# Side-chain replacements in an antibody Fv modelled against a Dabb family protein

## The starting design

The target was a Dabb family protein from Vibrionaceae, possibly a single domain of it, and the binder was an antibody Fv, numbered sequentially along each chain. All structures and effects described here came from a prediction model rather than measurement, and real binding may differ.

Target sequence: MIKRILMLKFKYQADAKAVNDILLQMKSLSSKIDGITSVDSGVVQSPEGMNKGFTHIVQLIFTDKDAHQRYLPHPEHDAVKKLCMPIIEDMLIFDYEV

Starting design: VH: EVQLQESGPSLVKPSQTLSLTCSVTGDSITSNERNWIRKFPGNKLEYMGYIMQFDFSLYNPSLESRISITRDTSKNQYYLQLNSVTTEDTATYFCARMGDRETEGYWGQGTTLTVSS VL: QAVVTQESALTTSPGETVTLTCRSSTGAVANRYAVNWVQEKPDHLFTGLIGGRTKRQPGVPARFSGSLIGDKAALTITGAQTEDEAIYFCALSHNYLYVFGGGTKLTVL

Structure prediction before any mutation:
Amino acid sequence: MIKRILMLKFKYQADAKAVNDILLQMKSLSSKIDGITSVDSGVVQSPEGMNKGFTHIVQLIFTDKDAHQRYLPHPEHDAVKKLCMPIIEDMLIFDYEV
Amino acid sequence: EVQLQESGPSLVKPSQTLSLTCSVTGDSITSNERNWIRKFPGNKLEYMGYIMQFDFSLYNPSLESRISITRDTSKNQYYLQLNSVTTEDTATYFCARMGDRETEGYWGQGTTLTVSS
Amino acid sequence: QAVVTQESALTTSPGETVTLTCRSSTGAVANRYAVNWVQEKPDHLFTGLIGGRTKRQPGVPARFSGSLIGDKAALTITGAQTEDEAIYFCALSHNYLYVFGGGTKLTVL
Repeated sequence: MIKRILMLKFKYQADAKAVNDILLQMKSLSSKIDGITSVDSGVVQSPEGMNKGFTHIVQLIFTDKDAHQRYLPHPEHDAVKKLCMPIIEDMLIFDYEV
Repeated sequence: EVQLQESGPSLVKPSQTLSLTCSVTGDSITSNERNWIRKFPGNKLEYMGYIMQFDFSLYNPSLESRISITRDTSKNQYYLQLNSVTTEDTATYFCARMGDRETEGYWGQGTTLTVSS
Repeated sequence: QAVVTQESALTTSPGETVTLTCRSSTGAVANRYAVNWVQEKPDHLFTGLIGGRTKRQPGVPARFSGSLIGDKAALTITGAQTEDEAIYFCALSHNYLYVFGGGTKLTVL
């Protein structure tokens, strides 16, 4: 099983509606791409303030390495990236096996 | 210490493609928006566009048909291409990272490029 | 695309407070505008002063501050110094791309 963790820092200009629309677009990938088991998101709750301006997390879970590899170049993934990237200032992407 | 350094030719002929390199040290270009900005004779600045994660780029609409910003993260470099140049593209070109609430801004020294027959 | 307007030139004296302004042709500079202020000194030496509208960049003297005044972005220099003589550019972004103003030449006499 492969997990992808996205940590997101949104542009100052992005309002709450724009951010929520992005999160909904990312969640929709589970219905559009085979091999995605789940997509979950969360808002930062770090009381120590070590989040470095990243405020949101998105977690994708893939059934296996082959599913993860098919996801990377997938047209539906590319379409969501084109919609989401304009409001994103920075992101950290971390993939690992469980 | 973060340093940005522009490099490329100083003279290009009309109708050719302008190509510039930004070499970055002390910072990884795998994150943040990486910008190109130019300064015309007469002191007018123009924001040209940026590149970021997933090689996502966004361009000034006035340049969109001619501009390409790309990167090579293994070399920690990003690039500007501007097609079909005219003498109006004569400027000093800067690579930069724009400052924000969480991110420090840095500017290169600039490189002057003349478009002339 | 928006036109961003700055004073072409301002003159001040050492110790005085001076305010530079930055206006957008598309309306008031609202809370959602990203605002950058940069200083240019001779030989194309650009230094970022203010990012994210009010955030002073590391190493920038405390006399520099960014704010909104009315419908404009503002850079205030409280107690101007002779080394503050420079050209100051603002850049505004509402729709995710910056637009630079024409720059203000500040003279400190």

Heavy-chain CDR-H2 lay across a largely nonpolar target surface formed by Met85, Pro86, Ile88, Met91 and Ile93. The light chain met the target loop around Tyr12 and Gln13. Between these regions, heavy-chain Glu33 and Tyr50 engaged target Lys11. Each mutant was made from, and compared with, the best design so far, called the incumbent.

## Light-chain Ala34Ile/Tyr96Leu

Ala34 grazed target Tyr12 and Gln13, while Tyr96 in CDR-L3 packed against Lys11, Gln13 and Ile87. Predicted affinity was far lower, and no reliable pose emerged. Leucine may have been unable to span the surface covered by the ring, although Ile34 could also have contributed.

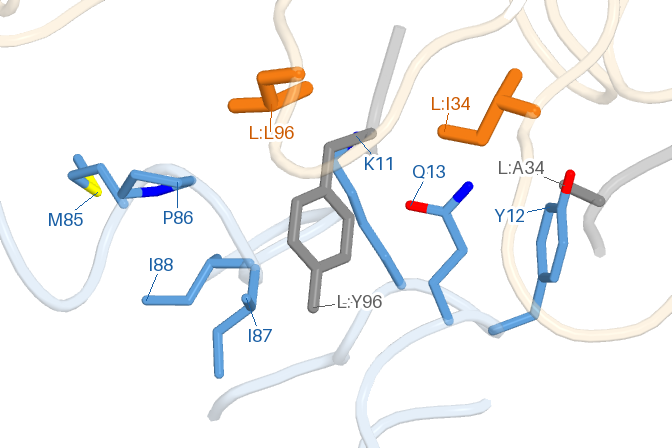
Light-chain Ala34Ile/Tyr96Leu near target Lys11, Tyr12, Gln13 and Ile87, with old side chains gray, new ones orange and target residues blue. Dashes in these pictures mark polar contacts in a single prediction; the discussion ignores those that don't recur across predictions.

## Heavy-chain Asn32Tyr/Met52Tyr

Asn32 hydrogen-bonded to target Asp90, and Met52 rested on Met85 and Ile88. Predicted affinity was essentially unchanged. Tyr52 bonded to the target backbone at Glu89, perhaps offsetting the losses: Tyr32 found no stable partner, and heavy-chain Gln53 released the backbone of target Met91.

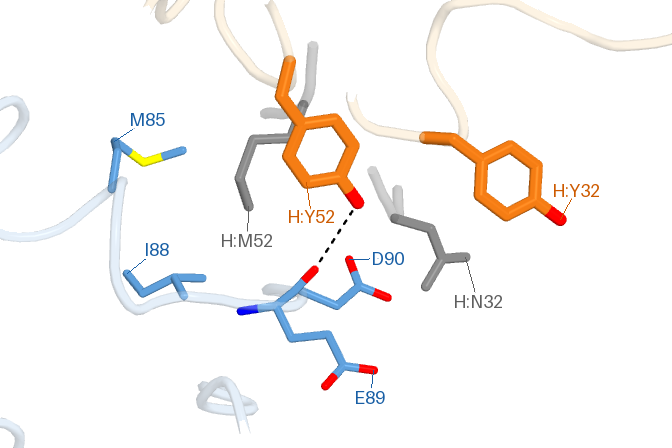
Heavy-chain Asn32Tyr/Met52Tyr beside target Met85, Ile88, Glu89 and Asp90.

## Heavy-chain Ser31Arg/light-chain Ser93Asp

Ser31 only brushed target Asp90, whereas Ser93 hydrogen-bonded to Gln13. The mutant was predicted to bind about as tightly as the incumbent. Arg31 formed a salt bridge with Asp90, but Asp93 hardly reached Gln13, and heavy-chain Tyr50 and Gln53 lost hydrogen bonds to the target. Gains and losses probably cancelled.

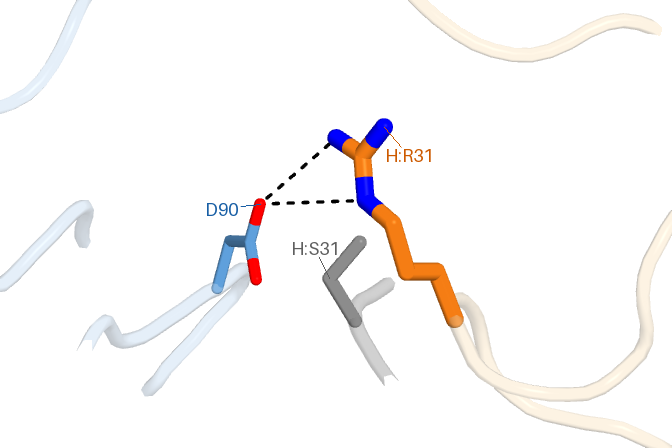
Heavy-chain Ser31Arg beside target Asp90.

## Heavy-chain Tyr50Leu/Asp100Lys

Tyr50 hydrogen-bonded to target Lys11, and Asp100 in CDR-H3 sat near the like charge of Glu89. Predicted affinity decreased sharply, and the complex could not be modelled with confidence. Lysine should have complemented Glu89, so the loss of the tyrosine was a plausible, though unproven, cause.

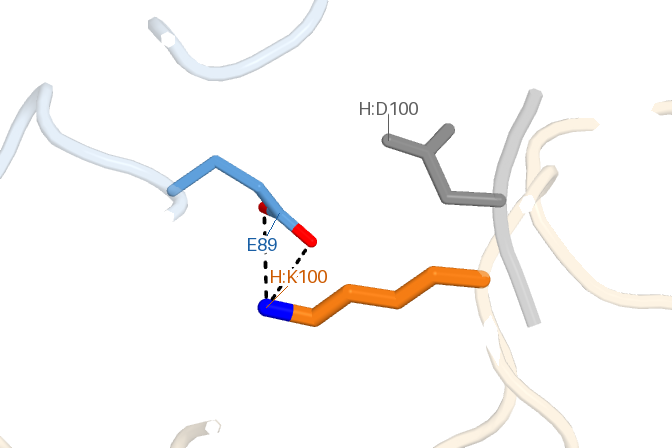
Heavy-chain Asp100Lys beside target Glu89.

## Heavy-chain Phe54Glu/Asp100Asn

Phe54 lay against target Lys81, Met85, Met91 and Ile93, while Asp100 faced Glu89. These replacements were expected to enhance affinity, and the mutant became the incumbent. Asn100 hydrogen-bonded to Glu89, and Glu54 kept contact with Lys81 and Ile93, adding a backbone hydrogen bond with Lys81. Heavy-chain Glu102 also gained a salt bridge with target Lys9. Exchanging an acid for an amide probably relieved repulsion, but neither replacement was tested alone.

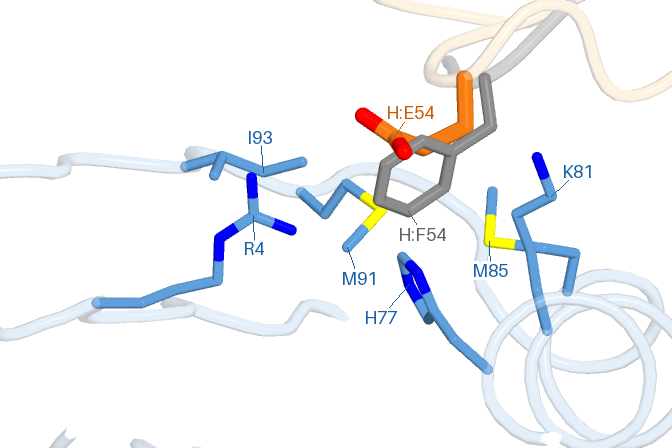
Heavy-chain Phe54Glu among target Lys81, Met85, Met91 and Ile93.

## Heavy-chain Met52Leu/Phe56Asn

Both original residues covered target Met85, with Met52 extending to Ile88 and Phe56 to Pro86. The mutant was predicted to bind much more weakly, with no dependable pose. A small, polar asparagine was probably a poor cover for this nonpolar helical surface, though branching at Leu52 may have mattered too.

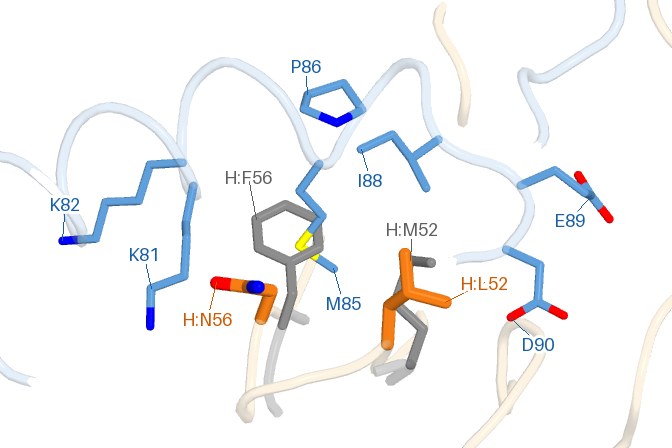
Heavy-chain Met52Leu/Phe56Asn near target Met85, Pro86 and Ile88.

## Heavy-chain Phe56Asn/light-chain Ser93Thr

Phe56 packed against target Met85 and Pro86, and Ser93 hydrogen-bonded to Gln13. Predicted affinity fell steeply, and the model again found no convincing placement. Because threonine retains a hydroxyl and Phe56Asn was common to this mutant and the last, removal of the ring was the likelier cause.

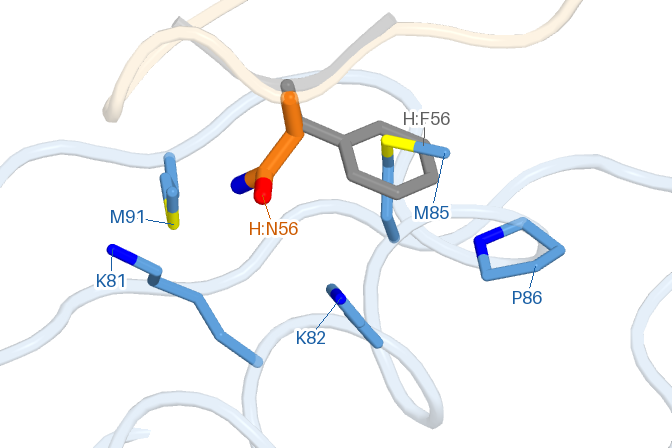
Heavy-chain Phe56Asn near target Lys82, Met85 and Pro86.

## Light-chain Ala34Leu/Ser93Asn

Ala34 lightly touched target Gln13, the hydrogen-bonding partner of Ser93. Little change in affinity was expected. Asn93 preserved the bond and Leu34 packed against Tyr12 and Gln13, but heavy-chain Met52 and Gln53 lost contact with target Ile88 and Met91, respectively. Extra packing on one side was apparently balanced by loosening on the other.

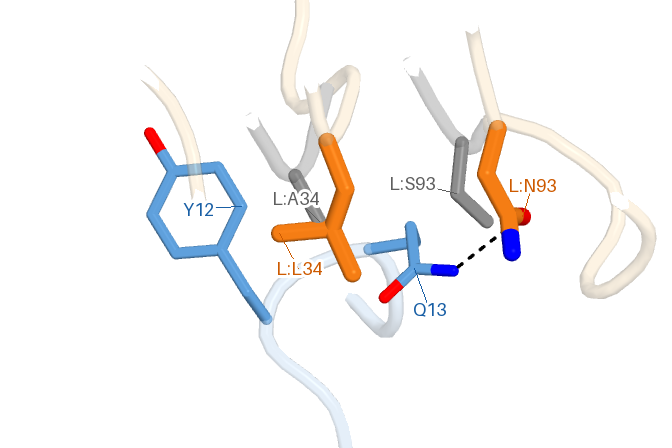
Light-chain Ala34Leu/Ser93Asn beside target Tyr12 and Gln13.

## Heavy-chain Asn32Gly/Gln53Ile

In the incumbent, Asn32 only skimmed target Asp90, while Gln53 hydrogen-bonded to Asp90 and the backbone of Met91, also packing against the latter. Predicted affinity stayed about level. Gly32 made no lasting contact, and Ile53 settled on Met85 and Met91, suggesting that nonpolar packing could substitute for the hydrogen bonds.

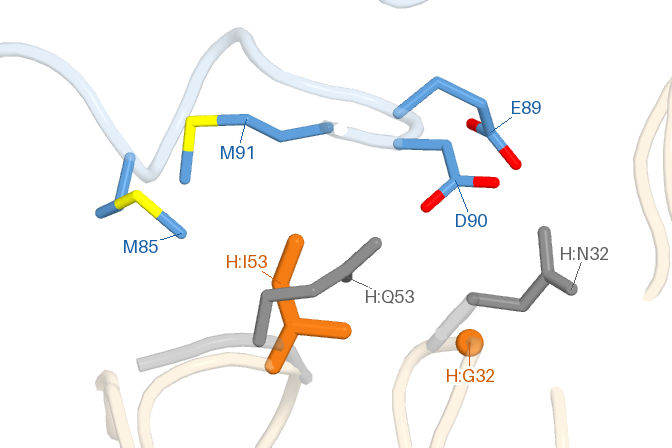
Heavy-chain Asn32Gly/Gln53Ile near target Met85, Asp90 and Met91.

## Light-chain Ala34Gly/Tyr96Arg

Ala34 sat at the fringe of target Gln13, and Tyr96 lay against Lys11, Gln13 and Ile87. The pair was expected to reduce affinity greatly. Gly34 remained marginal, and Arg96 scarcely reached Lys11 and Pro86. The ring's packing was lost, and a positive charge near Lys11 may have added a penalty.

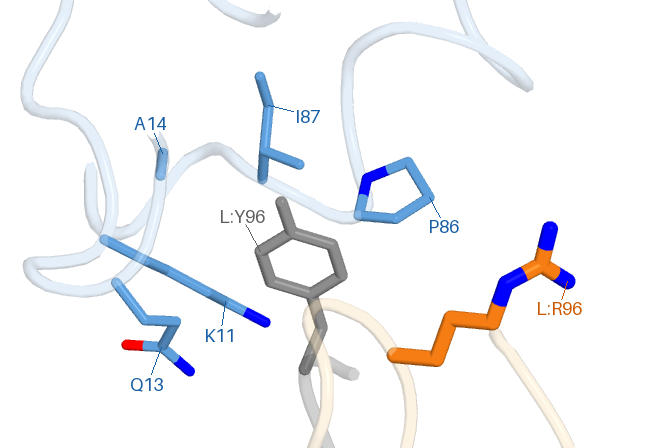
Light-chain Tyr96Arg near target Lys11, Gln13, Pro86 and Ile87.

## Heavy-chain Asn32Ser/light-chain Tyr33Asn

Both residues were peripheral, Asn32 grazing target Asp90 and Tyr33 grazing Tyr12. Predicted affinity did not change appreciably. Ser32 had no consistent partner, while Asn33 made a backbone hydrogen bond with Tyr12. Neither original side chain appeared to contribute much.

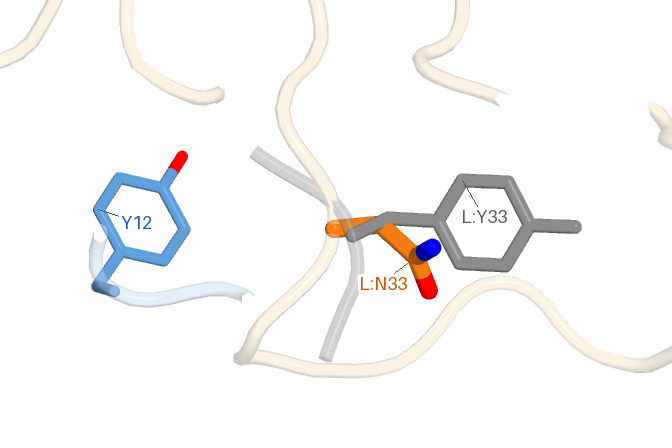
Light-chain Tyr33Asn beside target Tyr12.

## Heavy-chain Tyr50Trp/light-chain Arg32Leu

Tyr50 hydrogen-bonded to target Lys11. Arg32 bonded to the backbone of Tyr12 and lay along Tyr12, Gln13 and Asp15. Much weaker binding was predicted. Both new side chains made only glancing contact, and light-chain Tyr96 came away from Lys11 and Gln13. Tryptophan lacks the hydroxyl and leucine the long polar reach, so either could have loosened the hold on this loop.

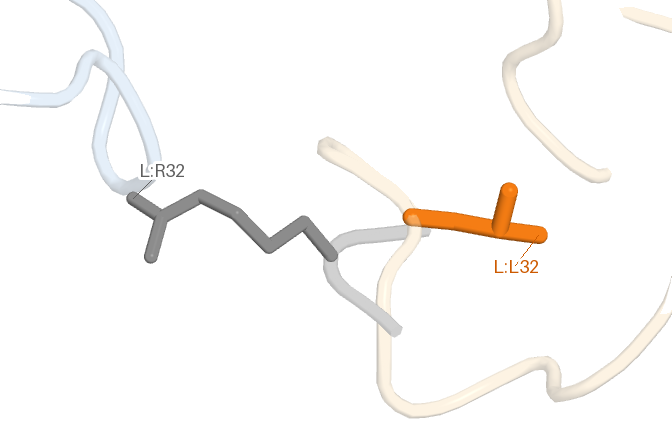
Light-chain Arg32Leu, with the earlier binder superimposed on the mutant's pose.

## Heavy-chain Asn32His/Gln53Tyr

Asn32 lay at the edge of target Asp90, and Gln53 engaged both Asp90 and Met91. Predicted affinity was lower. His32 made no steady contact, Tyr53 packed only against Met85, and heavy-chain Met52 and Glu54 lost target Ile88 and Ile93, respectively. Since isoleucine had been tolerated at position 53, the larger ring may have displaced CDR-H2.

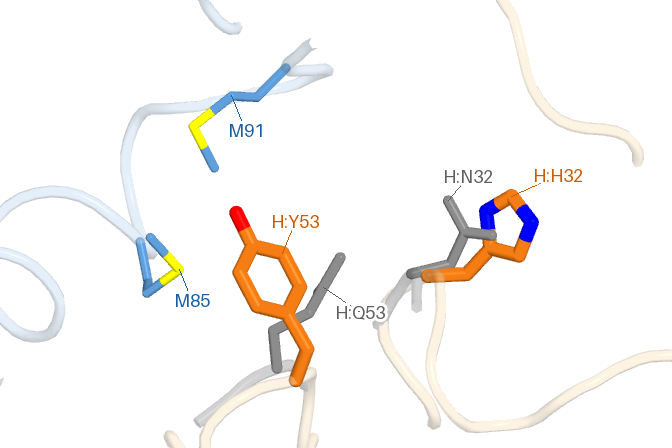
Heavy-chain Asn32His/Gln53Tyr near target Met85 and Met91, with the earlier binder superimposed on the mutant's pose.

## Heavy-chain Tyr50Arg/light-chain Ser93Arg

The original residues hydrogen-bonded to target Lys11 and Gln13, respectively. Predicted affinity decreased severely, and the pose was left uncertain. Arg50 might have repelled Lys11, or Arg93 crowded Gln13. Every mutant lacking Tyr50 had fared badly, which implicated the tyrosine, although each carried a second replacement.

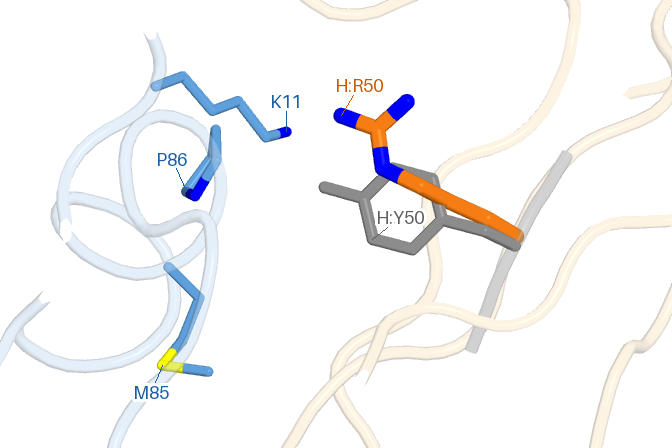
Heavy-chain Tyr50Arg near target Lys11, Met85 and Pro86, with the mutant superimposed on the earlier design's pose.

## Heavy-chain Glu102Ser/light-chain Arg53Thr

Glu102 formed a salt bridge with target Lys9, and Arg53 in CDR-L2 rested against Tyr12. The mutant was predicted to bind more weakly. Ser102 hydrogen-bonded to Glu89 and Thr53 to Tyr12, but these shorter side chains apparently did not make up for the lost charge pair and packing.

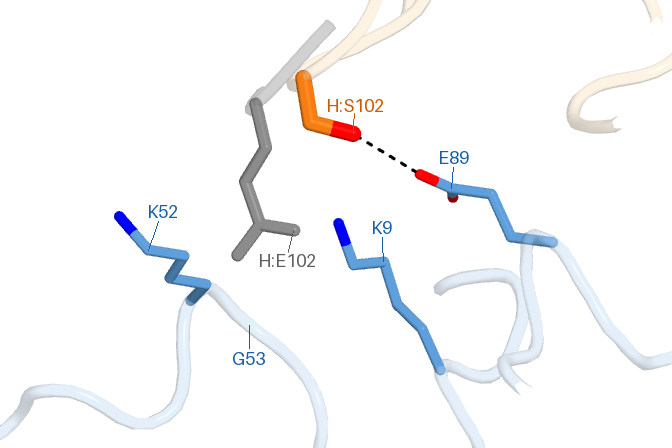
Heavy-chain Glu102Ser near target Lys9 and Glu89.

## Heavy-chain Glu33His/Met52Phe

Glu33 made a salt bridge with target Lys11, and Met52 covered Met85 and Ile88. Predicted affinity increased, and this mutant replaced the incumbent. His33 hydrogen-bonded to Lys11 and packed against it and Glu89, while Phe52 kept the methionine's contacts and also reached Glu89. Broader packing, and one less acid near Glu89, may have outweighed the loss of the salt bridge and of the bond between heavy-chain Gln53 and target Asp90. The contribution of each replacement remained unresolved.

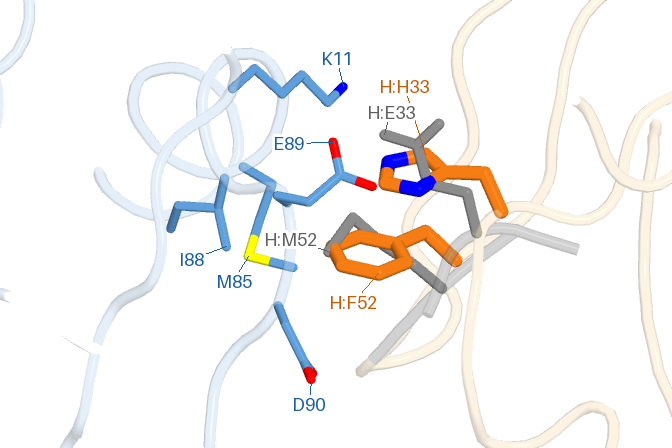
Heavy-chain Glu33His/Met52Phe among target Lys11, Met85, Ile88 and Glu89.

## Heavy-chain Leu58Phe/light-chain Tyr96Arg

Leu58 had no regular contact with the target, whereas Tyr96 packed against Lys11, Gln13, Pro86 and Ile87. The replacements were expected to reduce affinity. Phe58 also stayed clear of the target, Arg96 retained only Pro86, and light-chain Arg32 stopped packing on target Tyr12. As in the earlier mutants at position 96, losing the tyrosine was the probable cause.

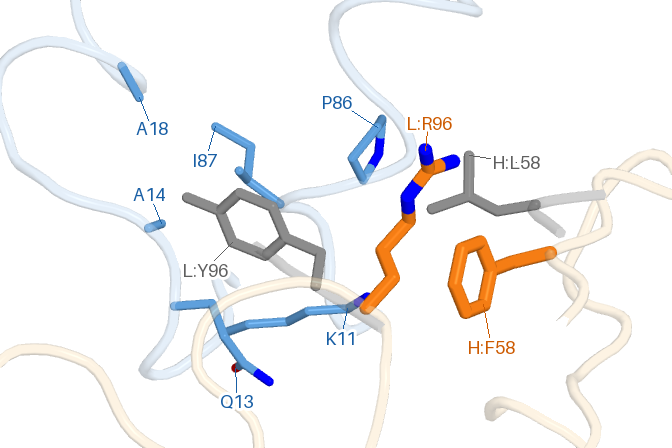
Heavy-chain Leu58Phe/light-chain Tyr96Arg, with target Lys11, Gln13, Pro86 and Ile87.

## The final design

The best design carried heavy-chain Glu33His/Met52Phe/Phe54Glu/Asp100Asn and the original light chain. Its interface was modelled with confidence, and its predicted affinity was far higher than that of the starting design.

Final design: VH: EVQLQESGPSLVKPSQTLSLTCSVTGDSITSNHRNWIRKFPGNKLEYMGYIFQEDFSLYNPSLESRISITRDTSKNQYYLQLNSVTTEDTATYFCARMGNRETEGYWGQGTTLTVSS VL: QAVVTQESALTTSPGETVTLTCRSSTGAVANRYAVNWVQEKPDHLFTGLIGGRTKRQPGVPARFSGSLIGDKAALTITGAQTEDEAIYFCALSHNYLYVFGGGTKLTVL

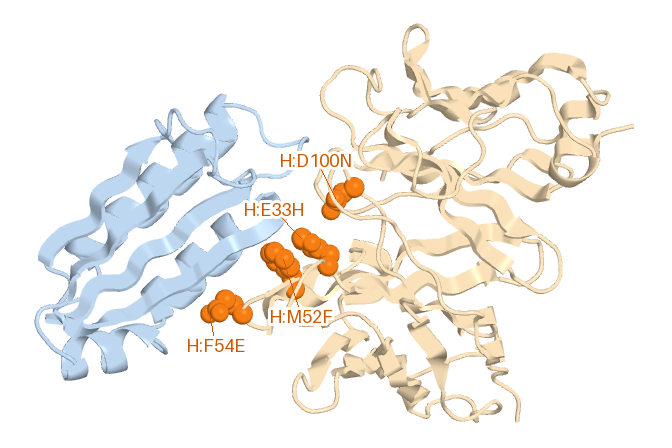
The final complex, with the target pale blue, the binder pale orange and side chains differing from the start as orange spheres.

## What the target wants from a binder

Because replacements were made in pairs, preferences at single positions remained inferences. The predictions favored aromatic cover for the target surface from Met85 to Ile88, supplied by heavy-chain Phe52 and Phe56 and light-chain Tyr96. Around target Lys11 and Glu89, they favored hydrogen-bonding side chains that are usually neutral, namely heavy-chain His33, Tyr50 and Asn100, with the acid Glu102 reserved for target Lys9. The target loop from Tyr12 to Asp15 suited the long light-chain Arg32 and Arg53, with a small polar residue at light-chain position 93.

Heavy-chain position 32 and light-chain position 33 appeared permissive, heavy-chain position 53 accepted glutamine or isoleucine, and position 54 did not need a ring. The predictions argued against replacing heavy-chain Tyr50, heavy-chain Phe56 or light-chain Tyr96, and against tyrosine at heavy-chain position 53. They also discouraged an acid at heavy-chain position 100, facing target Glu89, and a positive charge close to target Lys11.